Designing a minibinder for the beta sheet of a HicA-like toxin

An exposed beta sheet poses a mixed chemical problem. At this site on a HicA-like toxin, aromatic rings and leucines lie among acidic and basic side chains, so a binder has to cover greasy surface without stranding charges away from water. The candidate here is a helical minibinder of 86 residues.

The target sequence is: MARVKKFDLVELDKDGWFSAKVSGKFRGLVEKTGRSNYTLHLGKRDVTNFKTKKALETWLTEKWA

The binder starts as: MEEVLKAVKKYPAEAALFYIALIIIRQIIKRLGKEESEEAKEIKRALKRLILYFIRYFAQYSDAPPEIKELAAELLQLLREQEEQQ

In silico complex, binder last:
């Protein structure tokens, strides 16, 4: 069976904070700051923005393939 | 206790303080997990807000190690799961 990278975006609170996980492993904190912005926090200087949840999912699963 | 000593030696002082606070919060949450009193619910709500404050601070202004951020996220998940069971 091919390796399947399972993306999970687990809601942490109502104010738009999420835990991003790939195959059960924590990969970063995500802040939803608007209708079309997901900010992935990997570190103080390692911040990446995405317009959609799908874009965030694709990027994380490709990075952790 | 050994987790606290390890954190003090491994992390910058700011991150070590945050990690120690989260360890203490974890013990409080576990001790409160089977109580449904109004006081227990208020304490859990206050702890949730404190953890969120630390997450925002460390996500934006500090280069906290990923394992500390993961612990904070896990504690928020635990609080949510306990709320659903109550």
């Amino acid at each position: 069976m091919a390796r399947v990278k399972k993306f999970d975006l687990v809601e942490l609170d109502k104010d738009g904070w999420f835990s991003a996980k790939v195959s059960g492993k924590f990969r970063g904190l995500v802040e939803k700051t608007g209708r079309s912005n997901y900010t992935l926090h990997l570190g103080k200087r390692d911040v990446t923005n995405f317009k959609t949840k799908k874009a965030l999912e694709t990027w994380l699963t490709e990075k952790w393939a | 206790m050994e987790e606290v000593l390890k954190a003090v030696k491994k992390y910058p002082a700011e991150a070590a303080l945050f990690y120690i606070a989260l360890i203490i919060i974890r013990q409080i949450i576990k001790r409160l997990g089977k109580e449904e009193s109004e006081e227990a619910k208020e304490i859990k709500r206050a702890l949730k807000r404190l953890i969120l404050y630390f997450i925002r601070y460390f996500a934006q202004y500090s280069d906290a190690p990923p394992e500390i951020k993961e612990l904070a996220a896990e504690l928020l998940q635990l609080l949510r799961e306990q709320e659903e069971q109550q």

Every structure and binding outcome described here is computed, and none is measured. Each design makes changes to the best binder so far, called the parent sequence.

At the start, the binder's third helix lies against target D13, W17, L29 and H41, and the following loop meets target K44. Its fourth helix covers target F26, L29 and L12 and hydrogen bonds to target K21.

What happens with Y to A at position 61, D to N at 63, P to F at 66 and K to M at 69? Predicted affinity rises, and this becomes the parent sequence. Where proline only grazed target F26, binder F66 rests against F26, R27 and L42. Binder M69 keeps the lysine's contact with target L29 and exchanges F26 for H41. Binder A61 and N63 touch the target only lightly, while the neighboring A64 gains a backbone hydrogen bond with target K44. More nonpolar surface on the fourth helix plausibly helps, though the four changes cannot be separated.

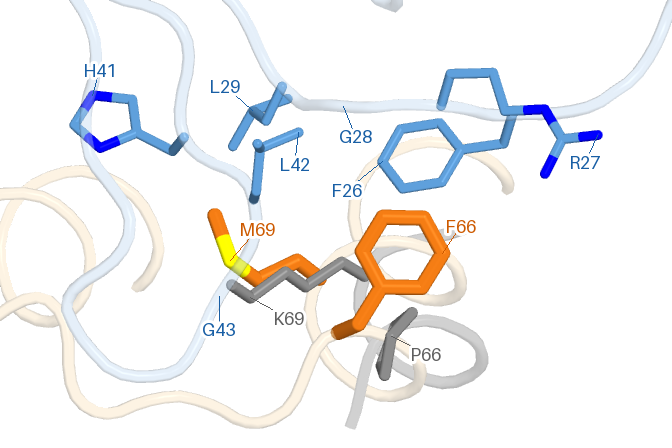
K to M at position 69 and P to F at 66 near target F26, R27, L29 and H41, with old side chains gray, new ones orange and target residues blue. Throughout, dashed lines are the polar contacts of just the one model drawn; some don't hold up in repeat predictions, and the text doesn't count them.

How about I to V at position 55, S to T at 62, L to M at 76 and Q to E at 77? Predicted affinity holds about level, so the parent sequence stays. Binder V55 still meets target W17 and L29, and binder M76 still covers target L12. Binder E77 forms a salt bridge with target K21, but the loop loses the backbone hydrogen bond from position 62 to target R45. Gains and losses may cancel.

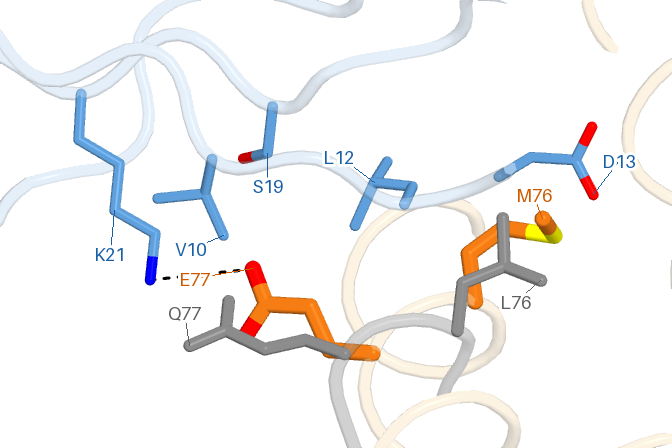
Q to E at position 77 and L to M at 76, with target V10, L12, S19 and K21.

What comes of I to P at position 55, A to G at 59 and F to K at 66? The set is expected to reduce affinity and is dropped. Binder P55 loses target W17, G59 hardly reaches target H41, and K66 puts a positive charge close to target R27. Repulsion is one likely cost, and proline and glycine also tend to destabilize helices.

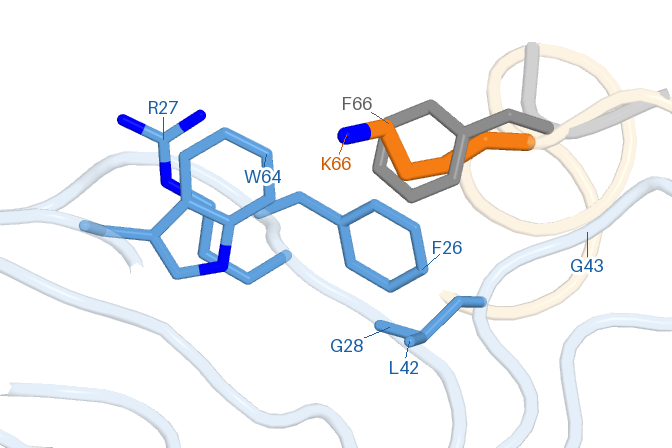
F to K at position 66, with target F26, R27 and L42.

How does the binder respond to S to E at position 62, L to N at 76 and Q to Y at 77? These changes are predicted to be harmful. In the parent sequence, the three positions contact target R45, L12 and K21, respectively. The new design cannot be placed reliably on the target, so its contacts offer no explanation.

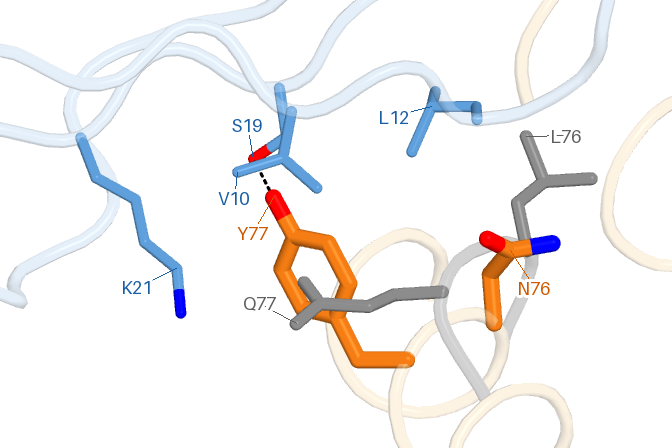
Q to Y at position 77 and L to N at 76, with target V10, L12, S19 and K21.

What if the third helix takes I to Y at position 55, R to N at 56 and A to T at 59? Predicted affinity falls. Binder Y55 keeps target L29 but loses W17, while binder N56 only brushes that tryptophan and lacks the arginine's salt bridge to target E31. Binder T59 makes little contact, and the hydrogen bonds to target K44 and K21 disappear. Uncovering W17 may be part of the cost.

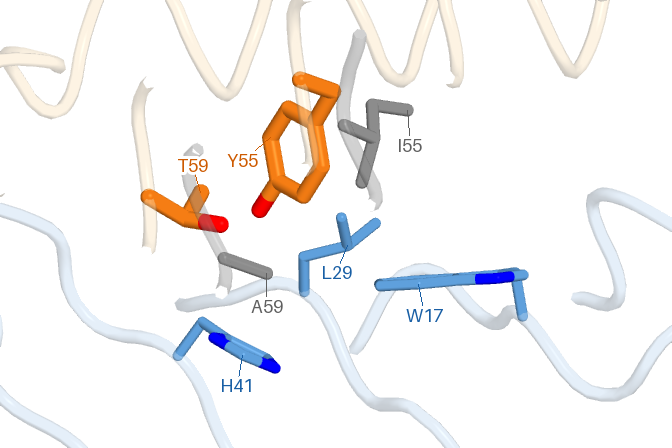
I to Y at position 55 and A to T at 59, with target W17, L29 and H41.

And M to A at position 69, E to D at 70 and L to F at 76? This design is expected to reduce affinity sharply. The original side chains cover target L29, H41, F26 and L12, and no trustworthy binding arrangement emerges for their replacements. Shortening two side chains while enlarging a third could spoil the fit of the fourth helix, but that is conjecture.

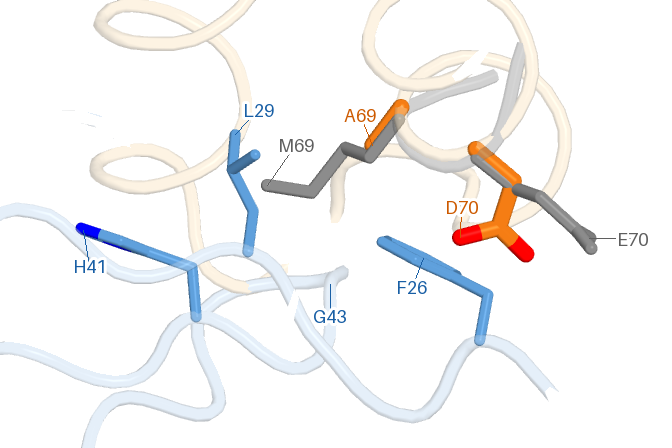
M to A at position 69 and E to D at 70, laid onto the parent sequence's pose beside target F26, L29 and H41.

What follows from Y to A at position 53, S to G at 62 and Q to E at 77? The combination is predicted to be helpful and is carried forward. Glutamine at 77 offered a hydrogen bond to target K21. Glutamate makes a salt bridge there, hydrogen bonds to target S19 and lies against target V10 and L12. Binder position 53 has no lasting contact in either form, and G62 gives up the backbone bond to target R45. The glutamate looks the likeliest contributor, although it brought no net predicted gain with different companions earlier.

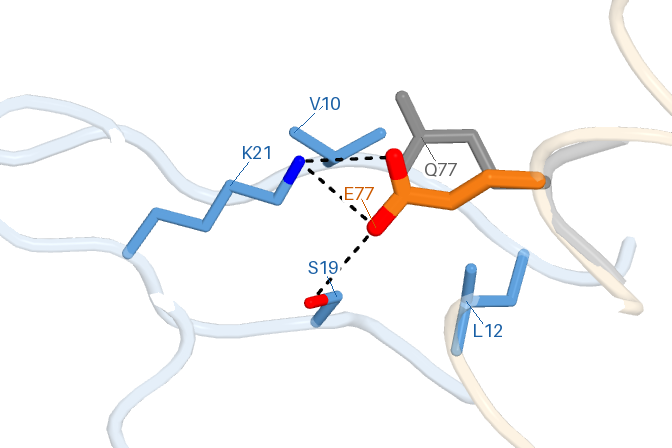
Q to E at position 77, with target V10, L12, S19 and K21.

What is the effect of K to M at position 48, L to F at 52, E to G at 70 and R to Y at 80? Predicted affinity drops. Binder M48 cannot keep the lysine's salt bridge to target D13, G70 nearly lets go of target F26, and binder R56 loses a salt bridge to target D15. Binder F52 meets the same residues as the leucine did, and the hydrogen bonds from Y80 to target E11 and K14 apparently do not compensate.

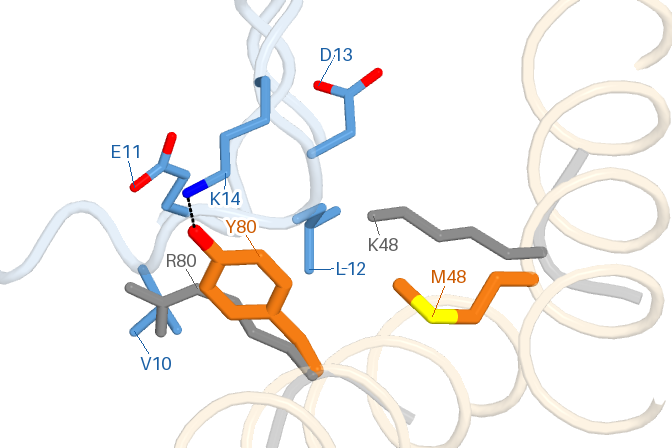
R to Y at position 80 and K to M at 48, with target E11, L12, D13 and K14.

What does A to V at position 59 do alone? It is expected to enhance affinity and joins the parent sequence. Alanine was by now only skimming target H41, whereas valine reaches W17, L29 and H41. Its two extra methyl groups probably fill space over this patch, and the predicted gain comes despite a lost salt bridge between binder K48 and target D13.

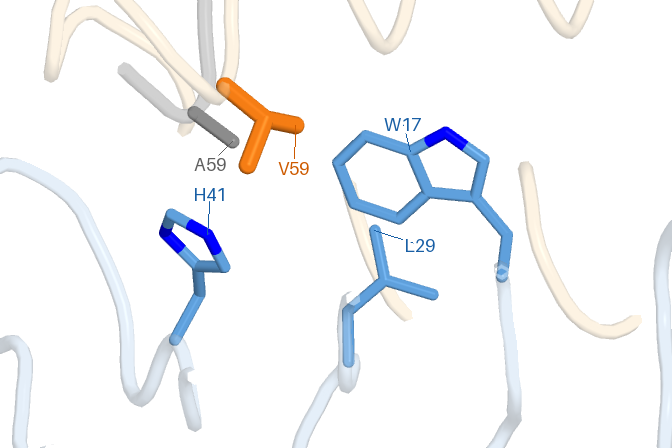
A to V at position 59, with target W17, L29 and H41.

Where do F to T at position 66, E to R at 70 and E to Q at 77 lead? Predicted affinity falls steeply. Binder T66 hydrogen bonds to the backbone of target L42 but loses R27, and binder R70 still lies on target F26. Binder Q77 retains target V10, loses L12 and S19, and has only a hydrogen bond to K21. Removing both an aromatic ring and a charge pair may explain the size of the fall.

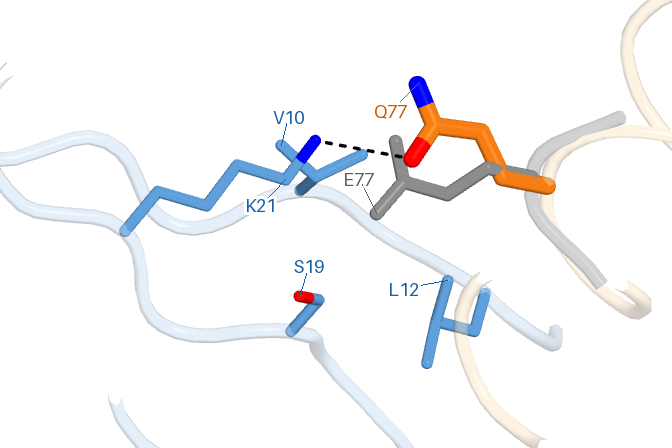
E to Q at position 77, with target V10, L12, S19 and K21.

How do K to A at position 10, A to P at 15 and A to L at 64 fare? They are predicted to be helpful, and all three are kept. Binder positions 10 and 15 make no stable contact, and L64 forms the same backbone bond to target K44 as alanine. Binder K48 regains target D13, while V59 loses target W17 and M69 loses target L42. These shifts do not clearly explain the result.

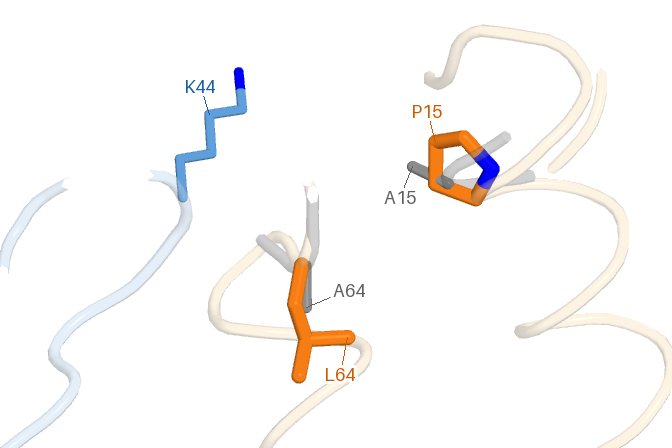
A to L at position 64 and A to P at 15, with target K44.

What about I to K at position 55, A to F at 61 and F to W at 66? A large loss of affinity is predicted. Binder W66 spreads over target F26, R27, G28 and L42, and binder F61 finds no steady partner. Binder K55 brings a charge to target W17 and L29, a plausible penalty on a nonpolar patch. Other contacts shift both ways, with binder K48 losing target D13. Touching more residues at one position is no guarantee of a better design.

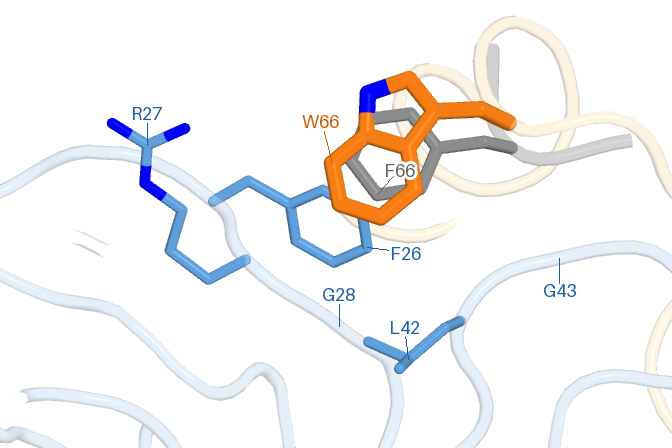
F to W at position 66, with target F26, R27, G28 and L42.

What happens with E to S at position 74? Predicted affinity is essentially unchanged, and the parent sequence stands. Although this position is on the binder's fourth helix, neither side chain engages the target.

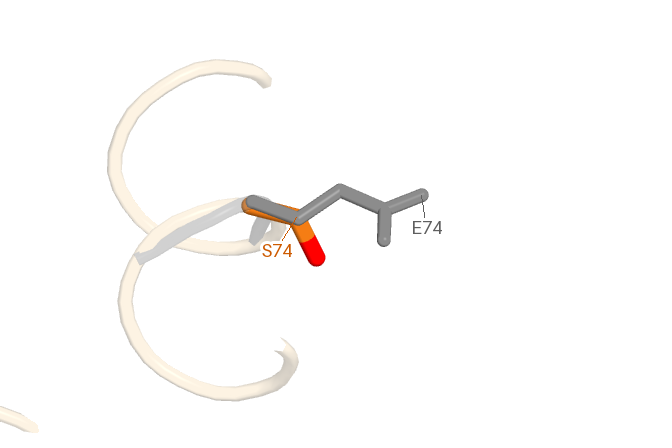
E to S at position 74, with no target residue close enough to draw.

How does K to R at position 41 turn out? It is predicted to be harmless, but is not adopted. This third-helix position stays positive and off the interface. A hydrogen bond appears between binder R80 and the backbone of target E11, without evident benefit.

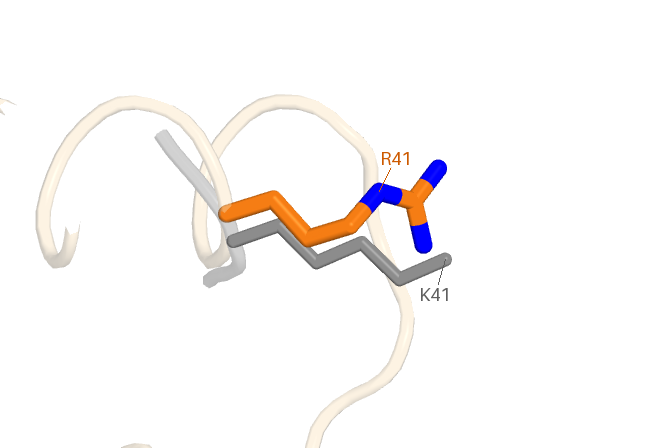
K to R at position 41, with no target residue in drawing range.

What comes of K to R at position 30, L to V at 50 and Q to I at 82? Predicted affinity rises, making this the parent sequence. The positions lie on the binder's second, third and fourth helices, and none holds a contact with the target before or after. The contacts leave this gain unexplained.

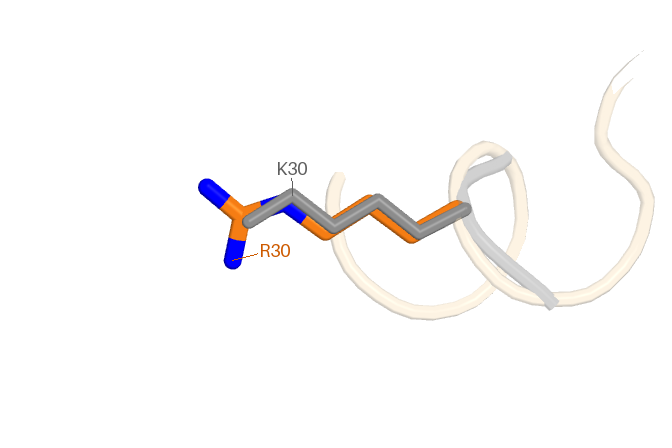
K to R at position 30, with no target residue near enough to show.

What do R to K at position 56, G to V at 62 and E to Q at 77 bring? They are predicted to be very harmful. Binder K56 stays on target W17 but loses the salt bridge to E31, and binder V62 only grazes target R45. Binder Q77 again gives up target L12, S19 and the salt bridge to K21. Two conservative-looking changes thus remove two charge pairs, which probably accounts for much of the loss.

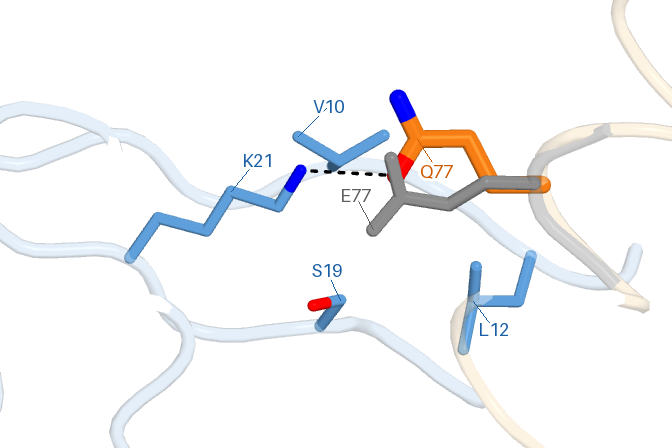
E to Q at position 77, beside target V10, L12, S19 and K21.

And I to R at position 23, F to L at 58 and E to R at 81? Predicted affinity hardly moves, and the changes are left behind. Neither the old nor the new side chains make sustained contact with the target.

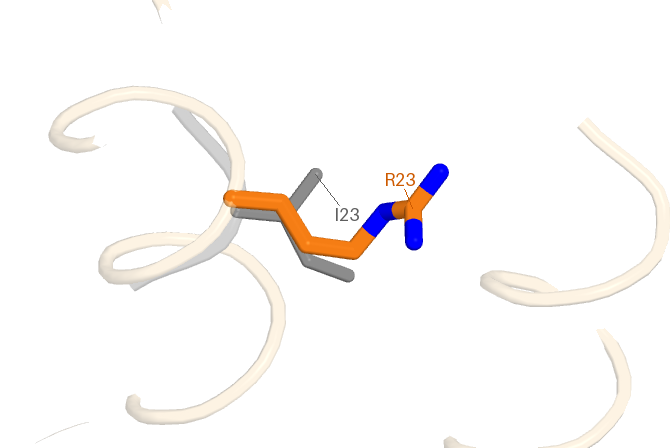
I to R at position 23, with no target residue close enough to draw.

What does K to R at position 41 do in the current parent sequence? It is again predicted to be neutral and is not kept. Both side chains remain out of steady contact with the target.

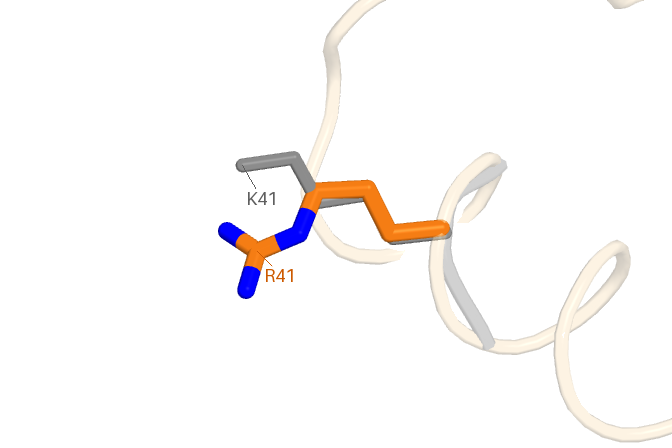
K to R at position 41, with no target residue near enough to show.

The best design overall is the one completed by the changes at positions 30, 50 and 82. Its modelled interface is confident, and its predicted affinity is far above that of the starting binder. It carries A10, P15, R30, V50, A53, V59, A61, G62, N63, L64, F66, M69, E77 and I82.

Its sequence is: MEEVLKAVKAYPAEPALFYIALIIIRQIIRRLGKEESEEAKEIKRALKRVILAFIRYFVQAGNLPFEIMELAAELLELLREIEEQQ

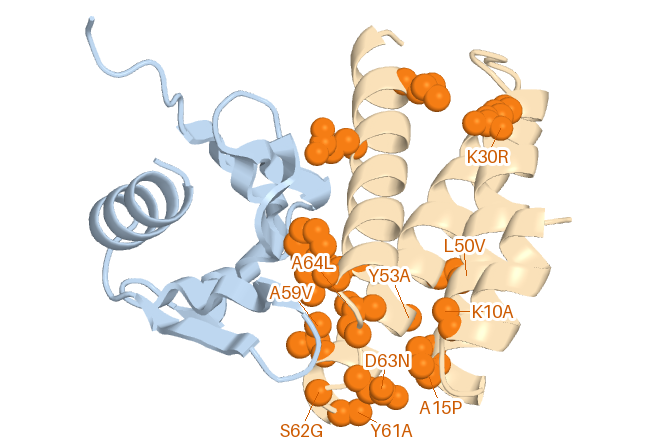
The final complex, with the target pale blue, the binder pale orange and side chains that differ from the start as orange spheres.

The predictions favor a nonpolar center with matched charges around it. On the binder's third helix, L52 and I55 cover target W17, I55 also covers target L29, and a compact aliphatic V59 meets target H41. That valine is the only predicted gain traced to a single change. On the fourth helix, aromatic F66 and flexible M69 join E70 and A73 around target F26, while binder L76 covers target L12. The loop between the helices bonds to target K44 through the backbone at position 64, which works with alanine or leucine.

Around that center, the predictions favor binder K48 opposite target D13, binder R56 opposite target E31, and binder E77 opposite target K21 and S19. They disfavor designs that swap out these charged residues, put lysine at 55 or 66, bring proline and glycine into the third helix's contact face, or cut back the side chains at 66, 69 and 70. Each of those warnings comes from changes made in groups, so the share owed to any one residue remains an inference.